The surface that the binder covered on 8-oxo-dGTP diphosphatase, an enzyme from the Terrabacteria group, ran from a helical patch rich in aromatic and aliphatic side chains to a region of strands and loops bearing several charges.

Target sequence: MINVVAAIIKNKEGKILIAQRNLKKAQGGLWEFPGGKVEYGETQEAAIVREIKEELNMDIKFDECFDEKIYKYPEKTIRLIAINCSMIGDTYEVREHEQIVWVTPDEFFNYKFAPADIYFVNKIVNNK

Starting minibinder, 85 residues: MEFKEYYRALQAIIEYLEAMSKEELKELAKRLEQWDKDELYDWIREVLKEQGVEVTDEEILEKLADTVLDVVEYYDIDYKYADDY

Predicted structure:
């Protein structure tokens, strides 16, 4: 089973960061909560901070685990762990994504999300 | 607002796809590429009915149709998070 962390990052206005996958990648153009694999010996907290720094050059604070979903694909099992985070400061540099936007949950409808993120999108929208 | 209906429906479609075999997904993806919009709408309605989800808003149905081919392609192959991470 592969552990993957994804960050639900809020800025000072309470808006949530979503990121558009690089157009050159498979499923390019779909939107996601940014993140990556948890490395050997790494905590979820360390992993999400590292991944967001690598991908966006953004400093974030780990707040709490939001939820997780296990995806059983034909050749692998993924545990996707969504983590509530807060942006520290106001600087970033988009390194791997096509772009990012800061949105409220009622703006999510304007974006096509990667399927694995839909469980979390649904939970955010339906629990507001 | 009515976005709750869209996300419930989209999640139901994803759950339907998660129950399919790799061979079934490949066949579905091929069929979806050949369908016109009316055929796609009919399939979406049939899937949602089978999942016990109601969609009454045609705008939501249109948005679902715009998304479904990308969703099926994502599940048809090993492009899951692990392949991209």

All structures and changes in binding were predicted by computation, and none was checked by measurement.

At the start, the binder's first and fourth helices lay against the helical patch, around target Phe109, Pro115 and Ile118, while its C-terminal tail reached the strands. Each mutant was made from, and compared with, the best design so far, called the template.

The binder bearing p.Lys4Gln/p.Tyr7Phe was predicted to engage the target more tightly than the starting design did. Binder Gln4 kept the contact with target Asn126 and added a hydrogen bond to the backbone of Val125. Binder Phe7 gave up the tyrosine's hydrogen bonds to the target backbone but nestled among target Phe108, Phe109, Ile118, Val121, Asn122 and Val125. A plain ring plausibly suited this largely nonpolar pocket, although either edit could have supplied the gain. This mutant became the template.

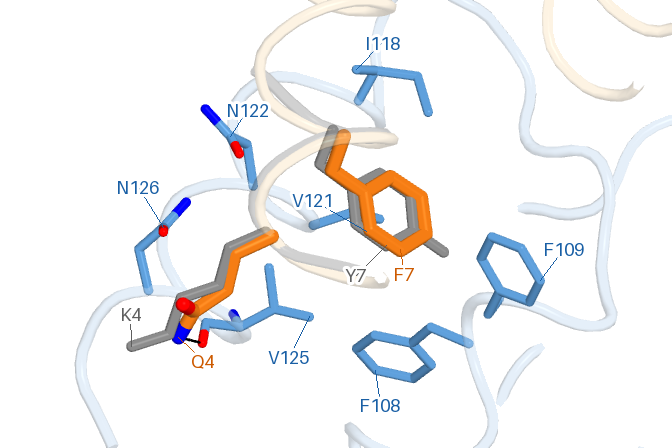
Edits p.Lys4Gln/p.Tyr7Phe, with old side chains gray, new ones orange, and target residues, including Phe109, Val125 and Asn126, blue. Here and below, any dashes link polar atoms that lie close in one sampled model; the discussion ignores those that don't recur across predictions.

Given p.Asp70Ala/p.Asp78Val, binding was expected to diminish. Binder Ala70 could not replace the aspartate's salt bridge to target Lys112, and the binder shifted. Position 78 only grazed the target before and after, so the lost charge pair seemed the likelier cause.

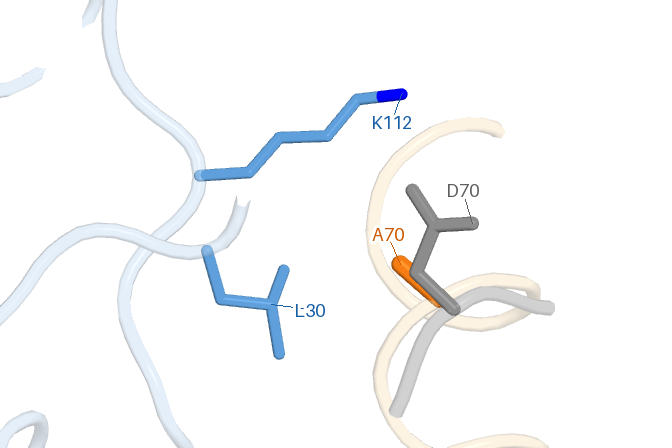
Edit p.Asp70Ala beside target Leu30 and Lys112.

The p.Phe3Lys/p.Glu18His mutant and the template were computed to bind about equally. Binder Lys3 still lay against target Phe109 and now hydrogen-bonded to the backbone of Asp106, while binder His18 touched target Tyr73 as well as Tyr71. The lysine's long aliphatic stem may have partly stood in for the ring. Neither edit was kept.

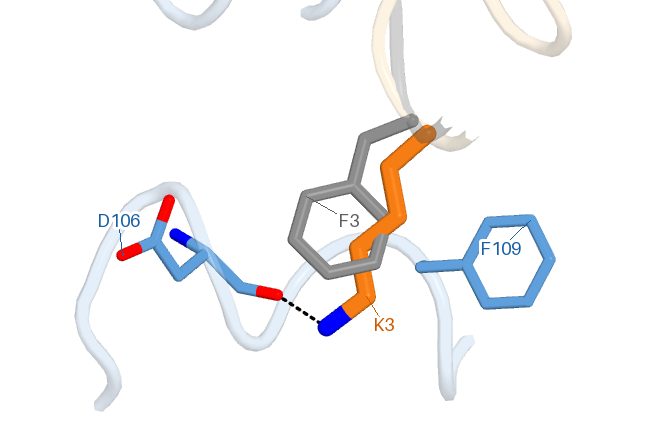
Edit p.Phe3Lys beside target Asp106 and Phe109.

With p.Leu10Phe/p.Lys63Pro, the binder was predicted to hold the target far less tightly than the template did. Binder Leu10 had rested on target Ile118, and binder Lys63 had hydrogen-bonded to the backbone of target Phe109. The mutant could not be placed reliably, so crowding by the larger ring and distortion of the fourth helix by proline remained conjectures.

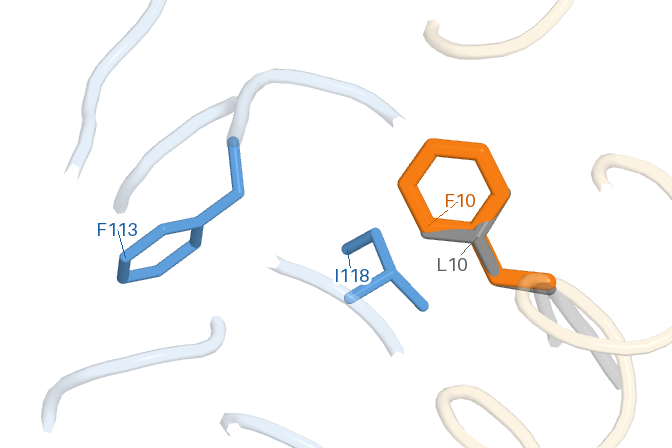
Edit p.Leu10Phe with target Phe113 and Ile118.

For p.Tyr79Ala, the model expected essentially unaltered binding. Binder Tyr79 had leaned on target Tyr73, whereas the alanine only brushed target Ala26 and Gln27. The binder shifted and its Tyr81 reached target Ile78, perhaps in compensation. The template was retained.

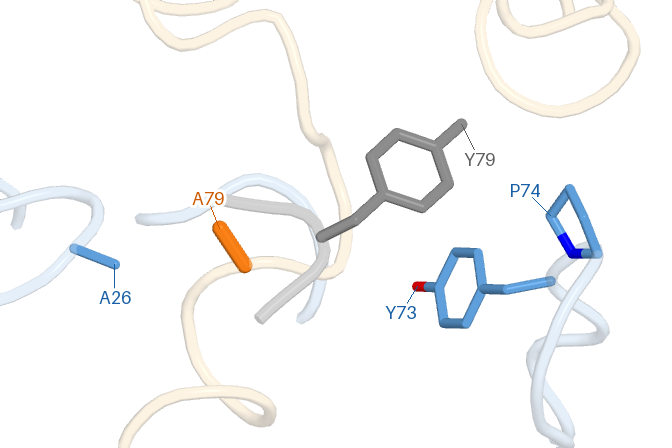
Edit p.Tyr79Ala with target Ala26, Tyr73 and Pro74.

Set against the template, the p.Lys63Ile mutant was predicted to bind far more weakly. Isoleucine still touched target Phe109, but its side chain could not donate the lysine's hydrogen bond to that residue's backbone. Binder Phe7 also lost contact with target Ile118, and binder Asp66 its salt bridge to target Lys112. The lysine may therefore have helped to hold both helices in register.

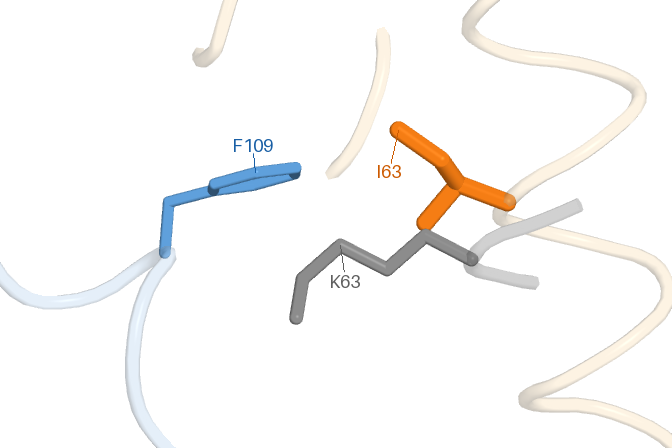
Edit p.Lys63Ile beside target Phe109.

The binder carrying p.Gln11Asn/p.Asp84Leu engaged the target more tightly than the template in the model. The shorter amide at binder position 11 exchanged target Tyr119 for Ile118 and Asn122. Binder Leu84 settled on target Lys76, where the aspartate had found no lasting partner. The binder also shifted, and its Phe7 reached target Phe113. Better seating of the helix or added packing in the tail could explain the gain, and both edits entered the template.

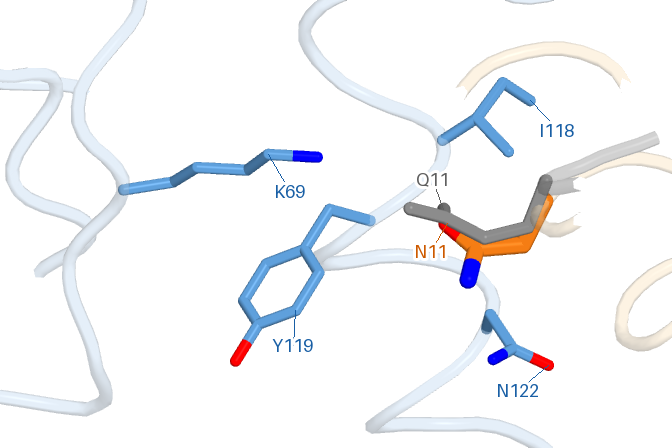
Edit p.Gln11Asn among target Lys69, Ile118, Tyr119 and Asn122.

Given p.Phe7Arg/p.Asp70Glu, the expectation was greatly diminished binding. No dependable arrangement of the complex emerged. A charge in the nonpolar pocket that had held binder Phe7 was the likelier fault, but lengthening binder Asp70 might also have disturbed its salt bridge to target Lys112.

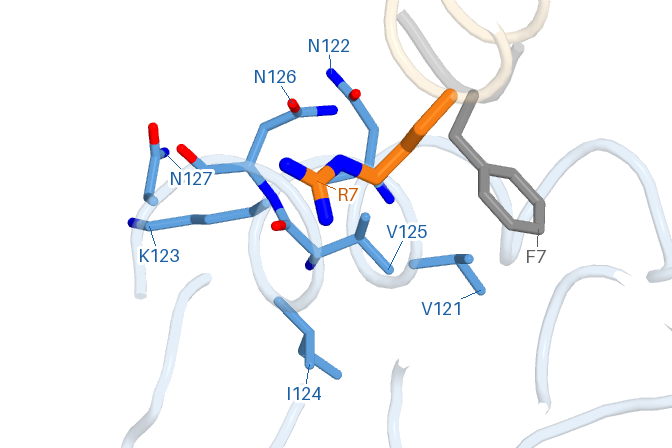
Edit p.Phe7Arg, with the mutant laid onto the template's pose, near target Val121, Asn122 and Val125.

Compared with the template, p.Phe3Trp/p.Phe7Ile gave much weaker predicted binding. Again the binder could not be positioned with confidence. Both phenylalanines had lain against target Phe109 and Val125. A branched isoleucine may have filled the pocket poorly, or tryptophan may have crowded its rim.

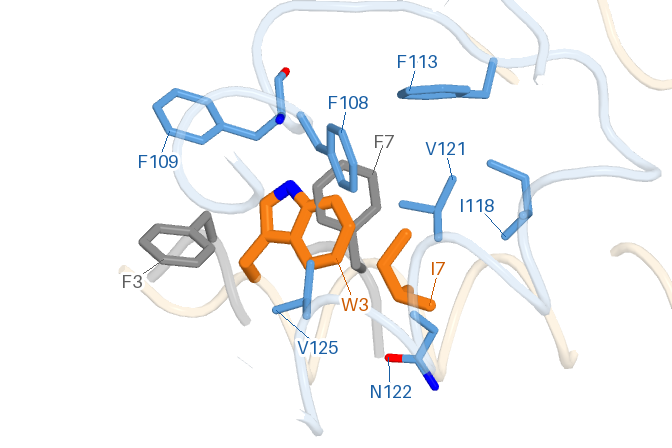
Edits p.Phe3Trp/p.Phe7Ile with target Phe108, Phe109, Phe113, Ile118 and Val125.

The binder bearing p.Asp78Glu/p.Leu84Trp was predicted to engage about as tightly as the template. Binder Trp84 met target Tyr73 and Ala116 instead of Lys76, and position 78, previously without a stable partner, merely skimmed target Ala26 and Gln27. One patch of packing apparently substituted for another, and the edits were set aside.

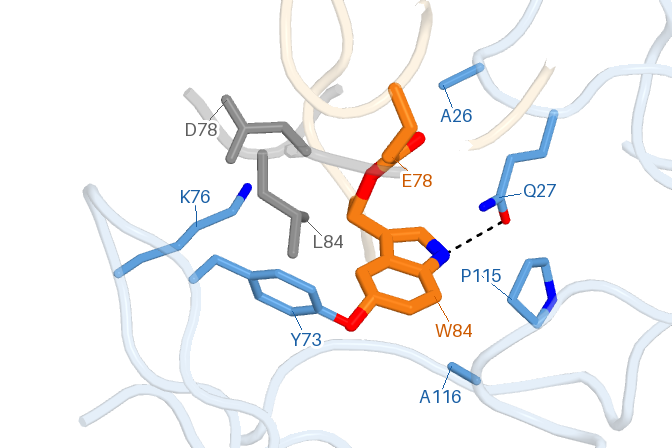
Edits p.Asp78Glu/p.Leu84Trp, with the template laid onto the new pose, near target Ala26, Gln27, Tyr73, Lys76 and Ala116.

With p.Tyr85His, the model expected little change in binding. The binder's terminal tyrosine had hardly reached target Lys76, whereas histidine hydrogen-bonded to target Glu32 and the backbone of Phe33. As the binder shifted, however, its Phe3 left target Val125 and its Phe7 left target Ile118, possibly cancelling any benefit. The template kept its tyrosine.

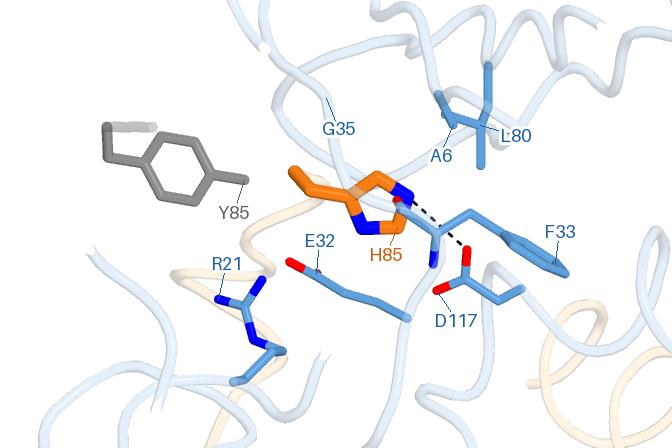
Edit p.Tyr85His, with the template laid onto the new pose, near target Glu32, Phe33 and Gly35.

The p.Tyr6Ser/p.Ile77Val mutant was computed to bind more weakly than the template. Binder Ser6 still touched target Phe109, but serine offers much less surface than a tyrosine ring. Since binder position 77 made no persistent target contact in either form, the missing ring was the simpler explanation, though an effect within the binder was not excluded.

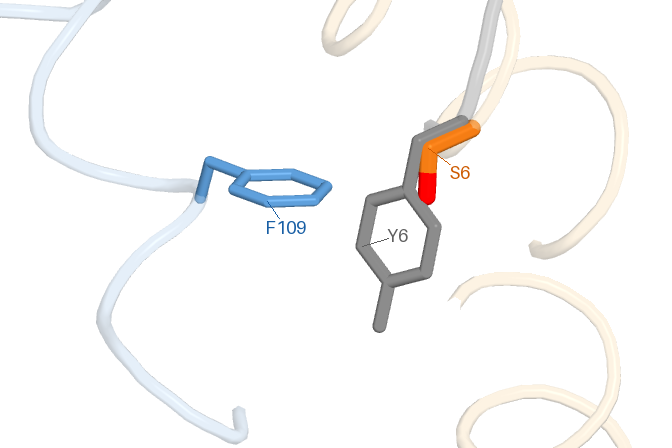
Edit p.Tyr6Ser beside target Phe109.

Carrying p.Tyr79Ala/p.Tyr85Leu, the binder was predicted to hold the target about as tightly as the template did. Binder position 79 stayed at the fringe of target Ala26 and Gln27, while binder Leu85 made fuller contact with target Lys76 than tyrosine had. Neither ring appeared essential, and neither edit was adopted.

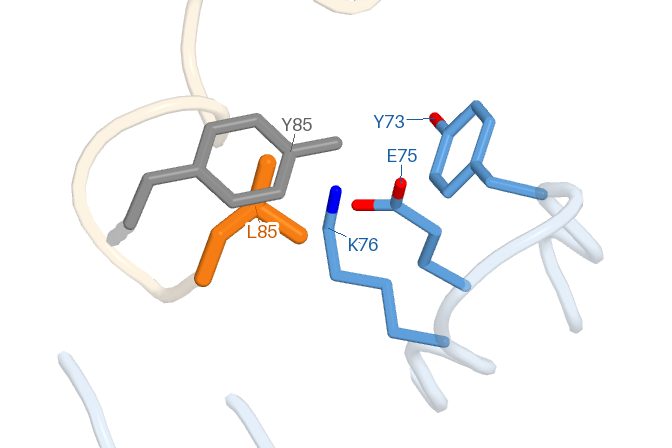
Edit p.Tyr85Leu with target Tyr73, Glu75 and Lys76.

Given p.Glu2Met, the model expected improved binding. Binder Glu2 had lacked a steady partner on the target, whereas methionine joined binder Phe3, Tyr6 and Phe7 around target Phe109. Its flexible, nonpolar side chain probably covered more of that ring, although contacts in the distant tail also rearranged. This mutant became the template.

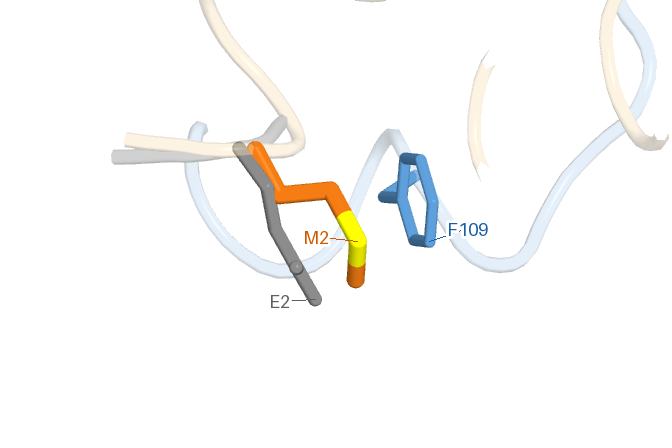
Edit p.Glu2Met beside target Phe109.

The p.Arg31Lys mutant and the template were predicted to bind much the same. This position in the binder's second helix made no lasting target contact with either side chain, and its charge was conserved. The edit was not retained.

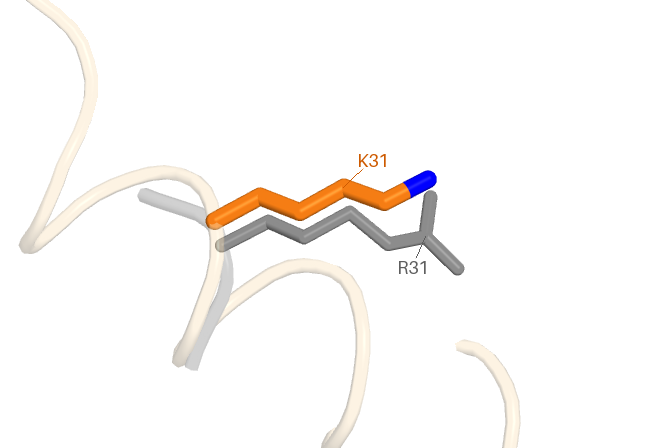
Edit p.Arg31Lys, with no target residue near enough to be drawn.

The binder bearing p.Arg45Lys/p.Ala82Pro was modelled as engaging less tightly than the template. Position 45, in its third helix, remained out of steady contact, and binder Pro82 preserved a backbone hydrogen bond to target Lys76. Binder Lys80, however, lost its salt bridge to target Glu32 and moved away from target Arg21. Proline may have restricted the path of the tail.

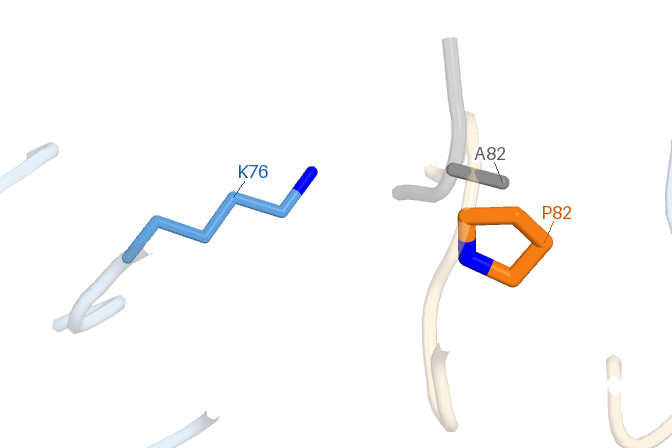
Edit p.Ala82Pro beside target Lys76.

For p.Phe3Lys/p.Ala82Pro, diminished binding was expected. Binder Lys3 hydrogen-bonded to the backbone of target Asp106 but lacked the ring's contact with target Val125. Binder Pro82 lost the backbone hydrogen bond to target Lys76, and the tail rearranged. Proline was the stronger suspect, being shared with the preceding mutant, whereas Lys3 had been tolerated on an earlier template; neither edit was tried alone.

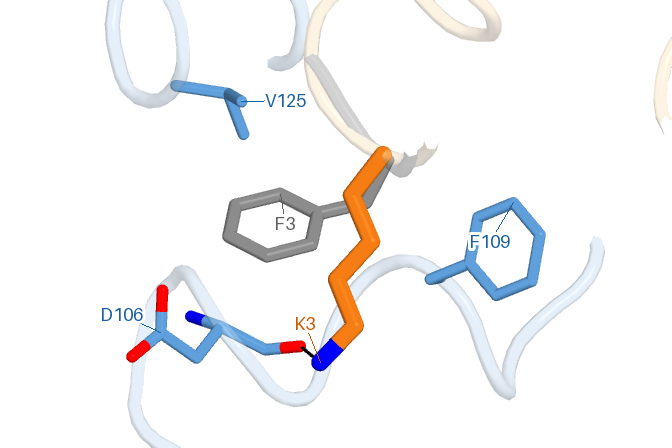
Edit p.Phe3Lys with target Asp106, Phe109 and Val125.

The best design overall carried p.Glu2Met/p.Lys4Gln/p.Tyr7Phe/p.Gln11Asn/p.Asp84Leu. It was predicted to bind far better than the starting design, with a confidently modelled interface.

Final sequence: MMFQEYFRALNAIIEYLEAMSKEELKELAKRLEQWDKDELYDWIREVLKEQGVEVTDEEILEKLADTVLDVVEYYDIDYKYADLY

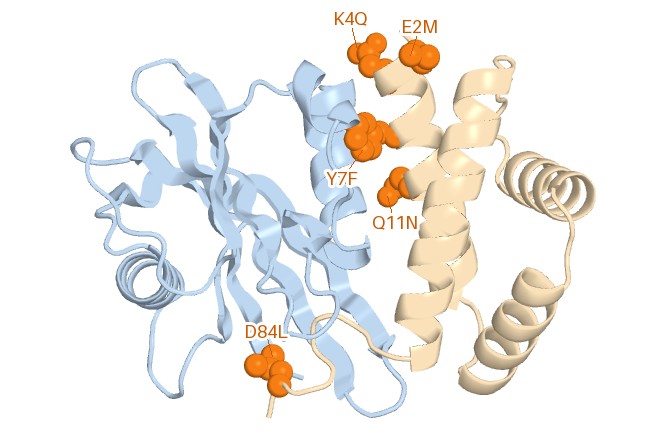
The whole final complex, with the target pale blue, the binder pale orange, and side chains that differ from the start as orange spheres.

The predictions favored a binder whose first helix presented a nonpolar face: Phe7 in the pocket lined by target Phe108, Phe109, Ile118, Val121 and Val125, with Met2, Phe3 and Tyr6 gathered around target Phe109. The preferred polar groups on the binder were the neutral amides Gln4 and Asn11, each gained alongside another edit, a lysine at 63 to reach the backbone of target Phe109, and an aspartate at 70 to pair with target Lys112. The tail accepted leucine or tryptophan at 84 and varied side chains at 79 and 85, where added contacts did not by themselves improve predicted binding. The clearest edit to avoid was isoleucine at binder position 63. Paired edits also argued, less directly, against arginine or isoleucine at 7, serine at 6, alanine at 70, and proline at 63 or 82.